The target is a CZB domain-containing protein from Campylobacter.

Target sequence: MNLKLSGYKAILYDKFENIPDHTSCRFGKWFSSSVKDLLADNKNVIEEVSQHHQNVHNSLLKVMDVVKNEHDIKAGIATLKDVENSSKYGFEILLQAIKAVRK

Starting minibinder: SEEDEIVDLYILAVSSLPQDVKPHFVLHEFFGDDDDDDFFDEDFYRELIDDLDEFRDGLKNLPRKYKLSPEQRQLIEEKKAKIDFWIDRLKELV

Backbone model:
């Protein structure tokens, strides 16, 4: 769940946790099984959420790389802002779509 | 400075926590108690509580490590209170 926190741990504690593939994490598994069935008629929403979720994983891998290998804390912080933006957009789109279906 | 950047990073992390936690409460409301517990089970909420506790400990340590402005100190206390609020709500789901 808390992949964003792994990025902060890297910067703040020098603790570099493994970042799983976007399909192997708990959110990815839940999204593939439950959410895709619920939103099957909304393929554009599914693709957009999936893209933002992949961006979260890719940006987190970049945080690990720049902090661990380049020792660039400022780049790590800037990349964490990208992680936060992707997470925000993905959740906002997903929640609005679920609310629309469940009405 | 690097110190100010570290404090700003903690504040950024705490500011994002309502986005992560609030959607889970909304999803729980929509899916209810008969939802699939395989993905949002007790272990999930315990892990989230543990992560929030870790961040709260980090915020407690900032005044011990750095000289903080009164504004930074106040913001840290506000974020610690928000973390406590969400921890209490999450414990209702465990």
């Amino acid at each position: 769940m808390n992949l964003k926190l792994s990025g902060y741990k890297a910067i703040l504690y020098d603790k570099f946790e493994n970042i799983p593939d976007h399909t192997s994490c708990r959110f990815g598994k839940w999204f593939s099984s439950s959410v895709k069935d619920l939103l099957a008629d909304n393929k554009n929403v599914i693709e957009e959420v999936s893209q933002h979720h992949q961006n979260v994983h890719n940006s987190l891998l970049k945080v690990m790389d720049v902090v661990k290998n380049e020792h660039d804390i400022k780049a790590g912080i800037a990349t964490l802002k990208d992680v936060e933006n992707s997470s925000k957009y993905g959740f906002e789109i997903l929640l609005q779509a679920i609310k629309a279906v469940r009405k | 400075s690097e110190e100010d950047e570290i404090v700003d990073l903690y504040i950024l992390a705490v500011s994002s926590l309502p986005q992560d936690v609030k959607p889970h409460f909304v999803l729980h409301e929509f899916f209810g108690d008969d939802d699939d517990d395989d993905f949002f089970d007790e272990d999930f909420y315990r892990e989230l509580i543990d992560d929030l506790d870790e961040f709260r400990d980090g915020l407690k340590n900032l005044p011990r490590k750095y000289k903080l402005s009164p504004e930074q100190r106040q913001l840290i206390e506000e974020k610690k209170a928000k973390i406590d609020f969400w921890i209490d709500r999450l414990k209702e789901l465990v």

The structures and every verdict on binding here come from computation, with no experimental measurement behind them.

The first trial makes S16->I/F40->W in the binder, and the predicted effect is neutral. On the first helix, S16 hydrogen-bonds to the target's E84; isoleucine gives that up and leans on both Y8 and E84, perhaps an even trade. In the binder's loop, tryptophan meets target W30 just as phenylalanine does. Neither mutation is kept.

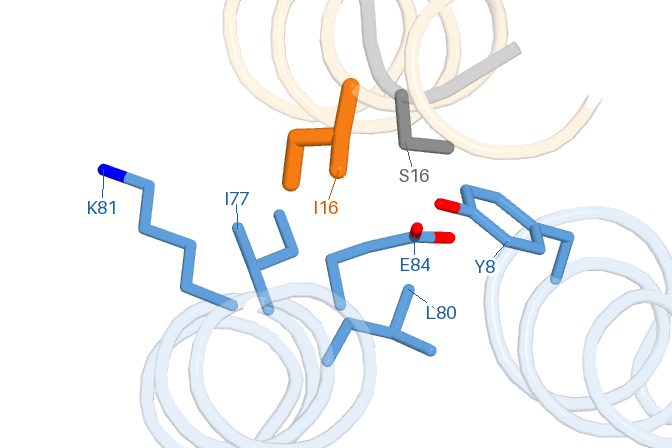
S16->I near target Y8 and E84, with the old side chain overlaid in gray, the new one in orange and target residues in blue. The close-ups each come from a single predicted structure, whose polar contacts are dashed; the text goes by what most predictions agree on, which may be fewer bonds.

Trial 2, L9->V/F40->L, also has no clear predicted effect, so the starting design remains the current lead. Valine reaches the same hydrophobic patch as leucine, formed by target Y8, I11, L12 and I77, and L40 still touches target W30. Both sites seem to accept a smaller nonpolar side chain.

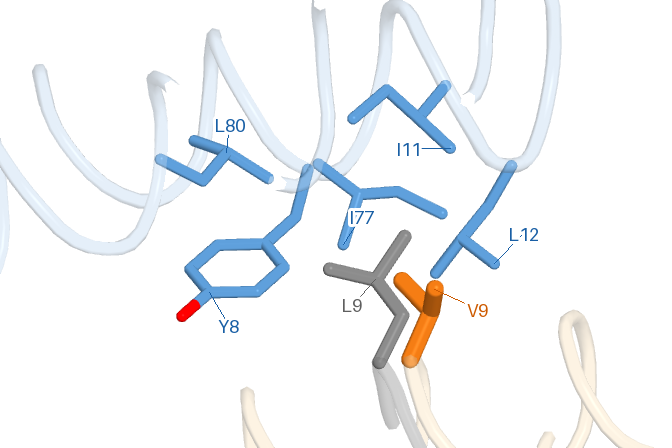
L9->V among target Y8, I11, L12 and I77.

With Y10->H/D20->S, the predicted effect is negative. In the current lead, Y10 rests on target L12 and hydrogen-bonds to Y13, while D20 forms a salt bridge with target K4. Histidine offers less nonpolar surface and serine has no charge, but the variant cannot be placed reliably, so either loss could be responsible.

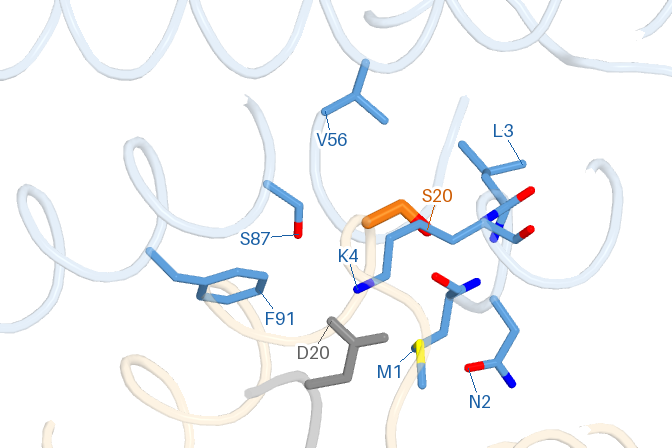
D20->S overlaid on the earlier pose, near target K4 and F91.

Y10->E/L27->F has a negative predicted effect too, again without a dependable binding mode. Glutamate would put a charge beside target L12, and phenylalanine may crowd the spot where binder L27 fits against target W30 and L95.

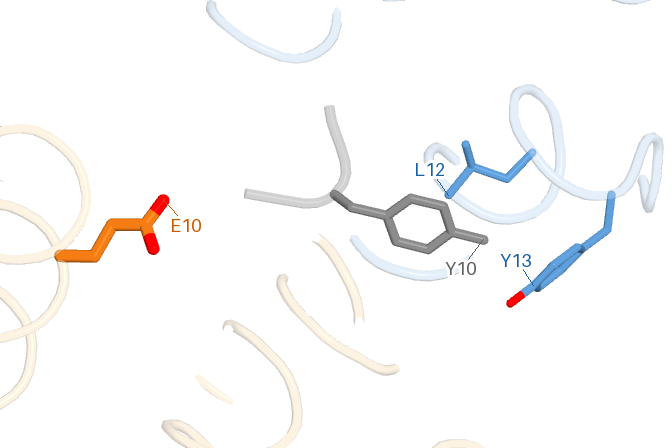
Y10->E overlaid on the earlier pose, beside target L12 and Y13.

For Y10->F/L17->A, the predicted effect is negative and the placement uncertain. Phenylalanine keeps the ring but lacks the hydroxyl, a possible donor to target Y13. Alanine shortens a helix residue that only grazes target L5. Y10 looks sensitive, although each replacement so far has come with a second mutation.

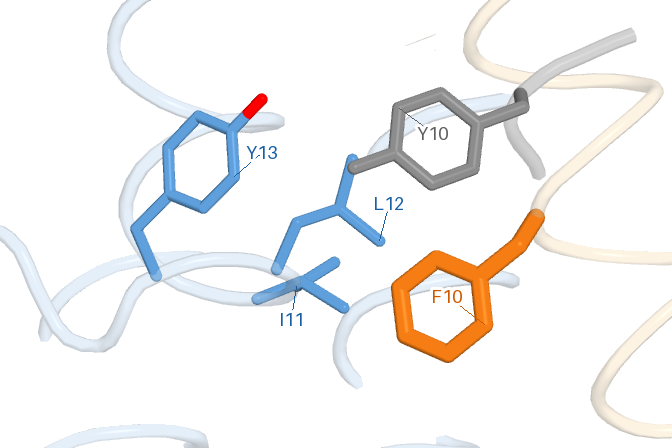
Y10->F overlaid on the earlier pose, near target I11, L12 and Y13.

Trial 6 tests E5->Y/F55->K, with a negative predicted effect. Binder E5 only brushes target K74 and I77, whereas F55, on the second helix, lies against target L5 and Y8. No trustworthy pose emerges, and a lysine on that nonpolar surface is a plausible cause.

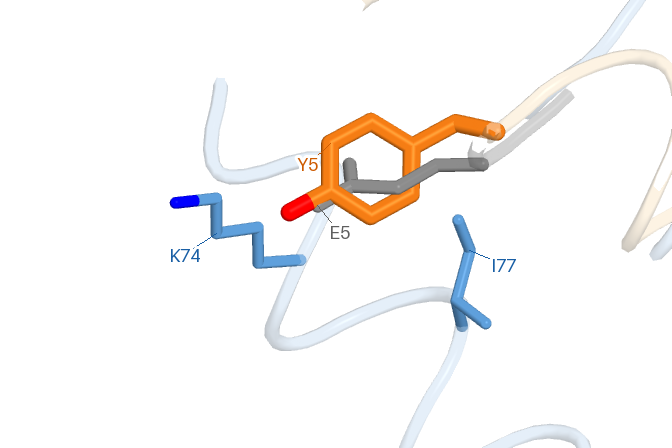
E5->Y beside target K74 and I77.

Next comes P23->E/F30->R, whose predicted effect is strongly positive. P23 touches target F91 and L95, and glutamate retains the L95 contact. F30 lies against target I98, K99 and R102, while arginine only skims that area. Binder L12 picks up target E84, and loop residues D38 and F39 pick up target R26.

These contacts hardly explain so large a gain. Removing a proline may regularize the first helix, and arginine may suit an exposed edge, but the two cannot be separated. This variant becomes the current lead.

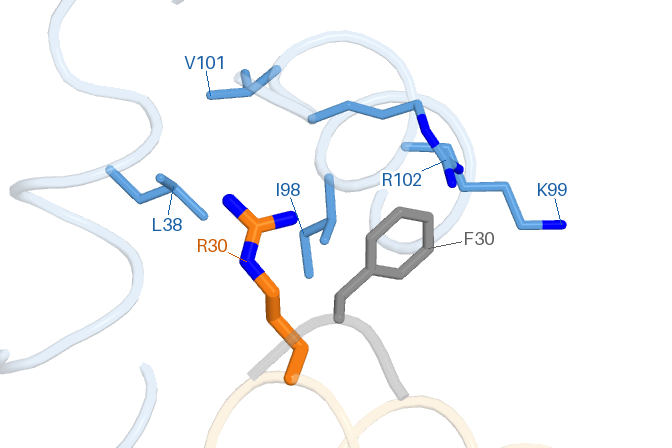
F30->R near target L38, I98, V101 and R102.

L12->F/E23->Q follows, and its predicted effect is negative. Both new side chains keep their target partners, E84 and L95 respectively. Binder D20, however, now sits close to target E84, and repulsion between the two carboxylates may contribute.

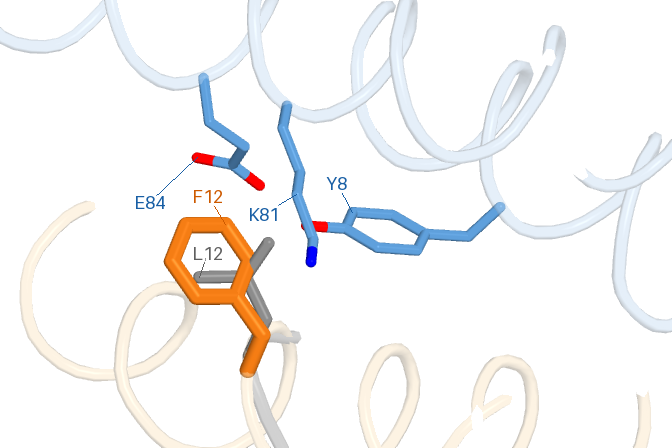
L12->F near target Y8, K81 and E84.

Trial 9 introduces L9->A/S16->F, for a negative predicted effect. Leucine spans target Y8, I11, L12, I77 and L80, but alanine reaches only I77, probably leaving the patch underfilled. F16 touches target E84 without serine's hydrogen bond. Farther along the helix, binder E23 and L27 both lose target L95.

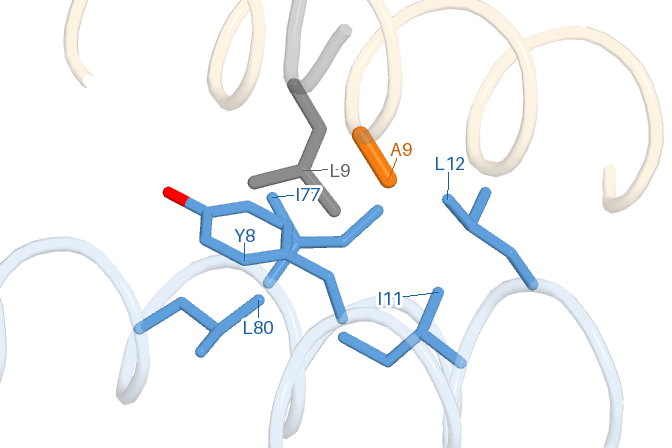
L9->A facing target Y8, I11, L12, I77 and L80.

The predicted effect of D37->N/F55->A is strongly negative. In the loop, D37 touches target W30 and hydrogen-bonds to S34, whereas asparagine holds no consistent contact. F55, which meets target L12 in the current lead, shrinks to an alanine that just reaches L5. The binder shifts, and its L9 loses target I11 and L12. Both mutated residues may help hold it in register.

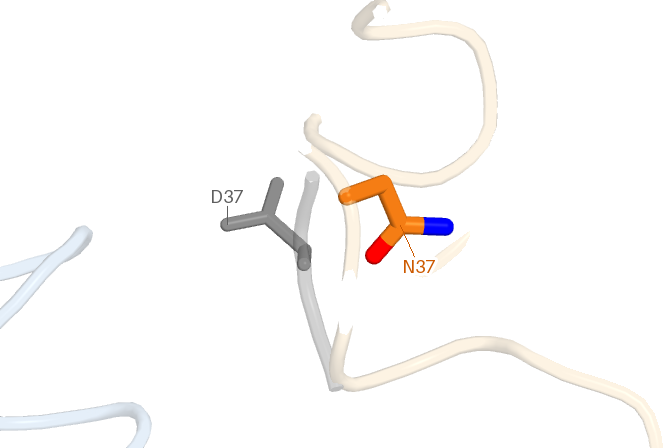
D37->N with the old binder overlaid on the new pose, and no target residue near enough to draw.

Y10->F/A13->H likewise has a strongly negative predicted effect, and the binder finds no convincing placement. Y10 sits on target L12 and A13 against target Y8, where an imidazole may be too bulky or too polar. The tyrosine hydroxyl is missing as well, so the blame cannot be assigned.

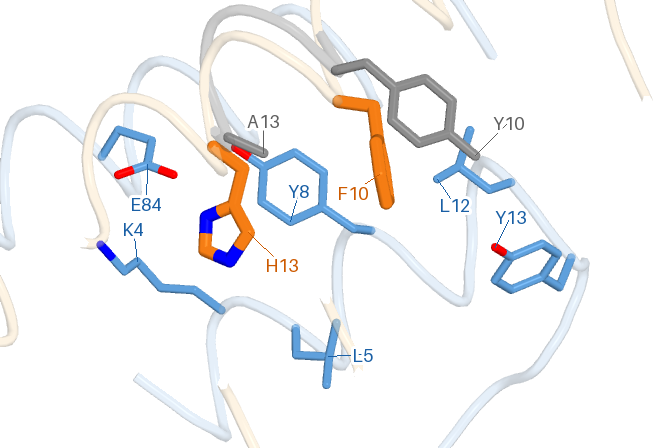
Y10->F/A13->H near target Y8, L12 and Y13.

In trial 12, E2->I/L17->Y, the predicted effect is negative. Position 2, at the start of the first helix, goes from brushing target I73 to contacting K74, and Y17 adds target M1 to leucine's contact with L5. Binder E54 meanwhile loses a salt bridge to target K15, which may outweigh those peripheral gains.

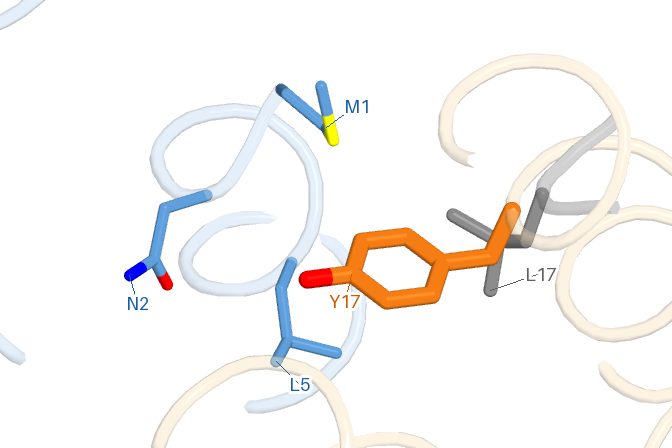
L17->Y beside target M1, N2 and L5.

E2->Y/I6->Q gives a negative predicted effect. Tyrosine gets no more from target I73 than glutamate does. I6 sits against target L12, while the polar glutamine only skirts that hydrophobic patch. Binder D41 gains a salt bridge to target R26, but D38 loses contact with that arginine, and binder E23 and L27 leave target L95.

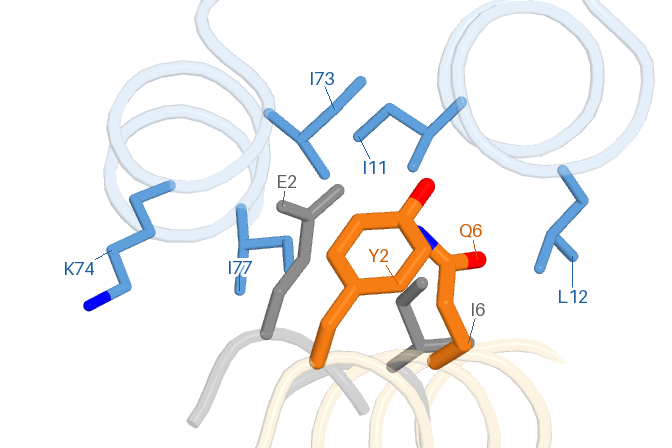
E2->Y/I6->Q near target I11, L12, I73 and K74.

For A13->M/D51->M the predicted effect is negative, even though both methionines reach more of the target. M13 adds L12 to alanine's Y8, and M51 adds N2 to aspartate's L5 and K9. The second helix, though, loses D51's salt bridge to target K9, and binder D20 again approaches target E84. Extra nonpolar contact apparently does not make up for poorer charge pairing.

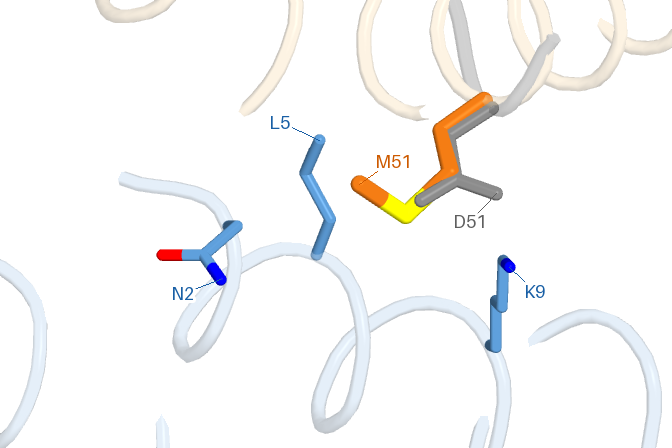
D51->M next to target N2, L5 and K9.

Trial 15 combines L9->V/G58->K, and the predicted effect is strongly positive. Valine keeps target Y8, I11, L12 and I77, dropping only L80, and binder L12 gains target Y8. G58 scarcely reaches target Y13, but lysine lies against it and should also favor the second helix more than glycine does. Since L9->V was part of a neutral pair earlier, K58 is the likelier source of the gain, though it is not tested alone. Both mutations pass into the current lead.

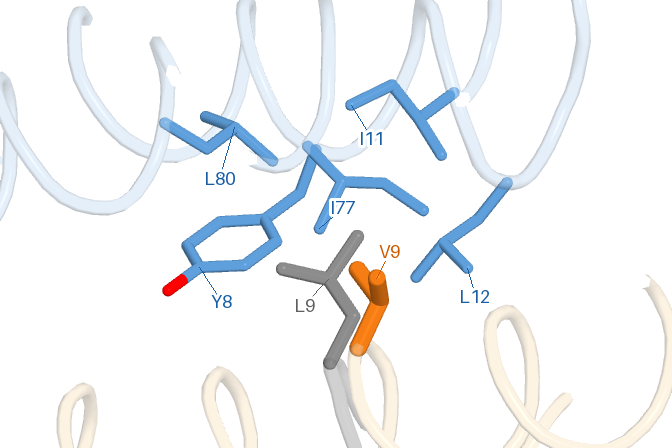
L9->V surrounded by target Y8, I11, L12, I77 and L80.

With H24->Y/F39->E, the predicted effect is negative. Position 24 loses its faint contact with target M1. In the loop, F39 nestles against target R26, F27 and W30; glutamate makes a backbone hydrogen bond to R26 and touches K29 and W30, but loses F27. Binder D37 and D38 also lose interactions, suggesting that the ring helps seat the loop.

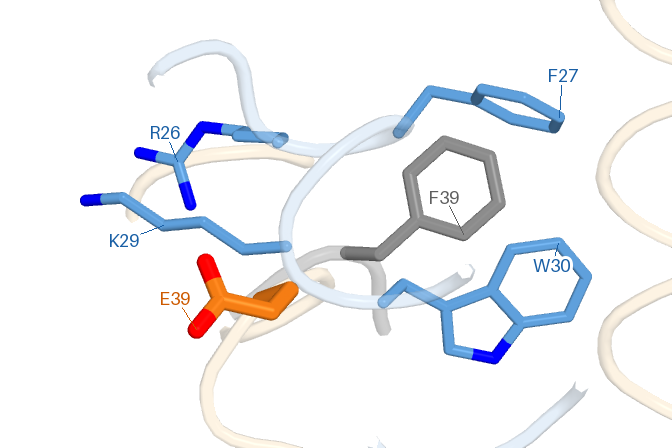
F39->E among target R26, F27, K29 and W30.

The predicted effect of V26->I/R30->Y is neutral, so neither is kept. Isoleucine adds target F91 to valine's L95 contact, and tyrosine settles against target I98 and R102, where arginine makes only light contact. Binder L12 loses target E84. More packing at this end of the helix seems to buy little.

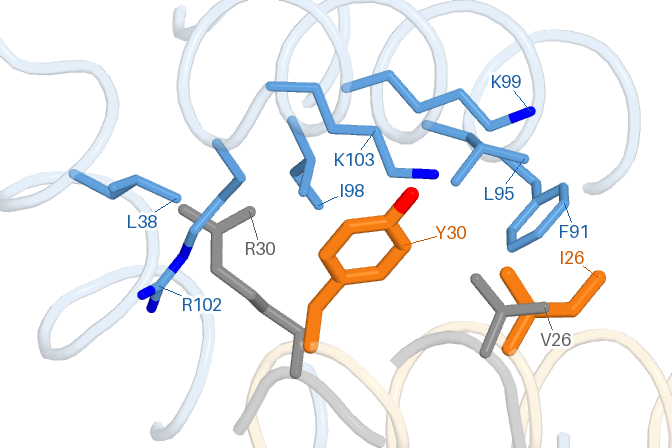
V26->I/R30->Y near target F91, L95, I98 and R102.

Trial 18, I6->N/F40->L, has a strongly negative predicted effect and yields no reliable pose. Leucine at 40, facing target W30, was tolerated in trial 2, so suspicion falls on asparagine. I6 only lightly touches target I11, L12 and I73, but a polar residue with weak helix propensity may suit that spot poorly.

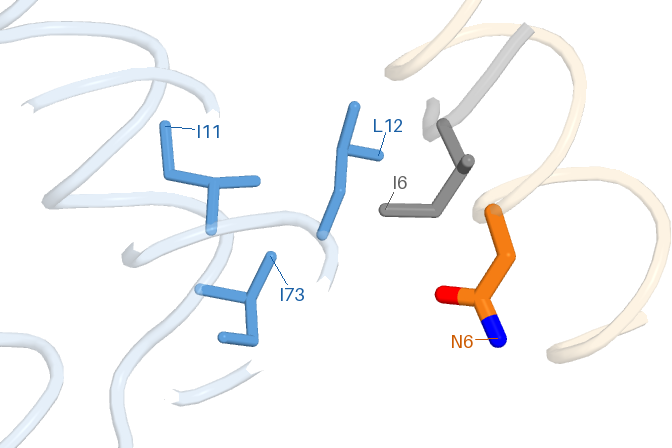
I6->N near target I11, L12 and I73.

For S15->R/H24->Q, the predicted effect is positive, and both are kept. Neither serine nor arginine at 15 contacts the target steadily, Q24 gives up histidine's slight touch on target M1, and binder S16 loses a hydrogen bond to target K4. The contacts do not explain the gain, though both new residues are good helix formers.

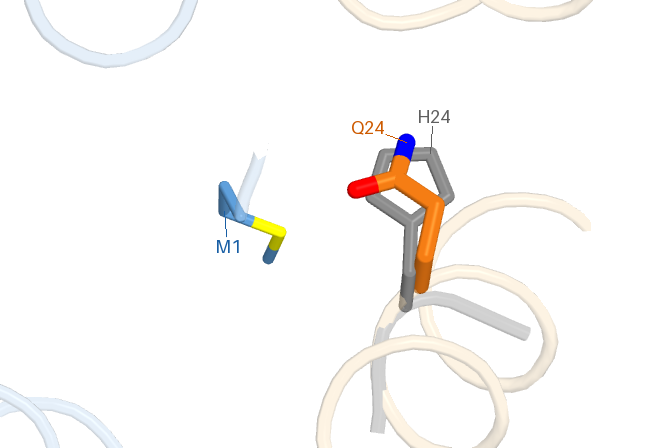
H24->Q near target M1.

That variant is the best design of the run. It carries L9->V/S15->R/P23->E/H24->Q/F30->R/G58->K and is predicted to bind far better than the start, with a confidently modelled interface.

Final sequence: SEEDEIVDVYILAVRSLPQDVKEQFVLHERFGDDDDDDFFDEDFYRELIDDLDEFRDKLKNLPRKYKLSPEQRQLIEEKKAKIDFWIDRLKELV

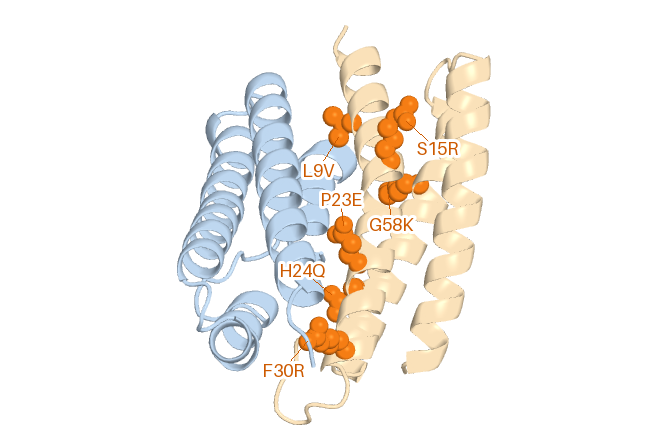
The final complex, with the target in pale blue, the binder in pale orange and the mutated side chains as orange spheres.

The predictions favor a binder that covers two hydrophobic regions of this target. The first, around Y8, I11, L12 and I77, takes valine or leucine at binder position 9, with I6, Y10 and a small A13 alongside. The second, around target F27, W30, F91 and L95, takes binder L27, F31 and F39, plus a sizeable nonpolar residue at 40. Around these, the modelled interface pairs binder D20, D38, E47 and D51 with target K4, K29, R26 and K9 respectively, while binder S16 and D37 supply hydrogen bonds.

Long polar, helix-friendly side chains are favored at binder positions 15, 23, 24, 30 and 58, with K58 lying against target Y13. Because the mutations come in pairs, these individual preferences remain inferences. The predictions argue against replacing binder Y10 or F55, shrinking position 9 to alanine, making position 6 polar, bringing an acid close to target E84, or trading a salt bridge for extra bulk.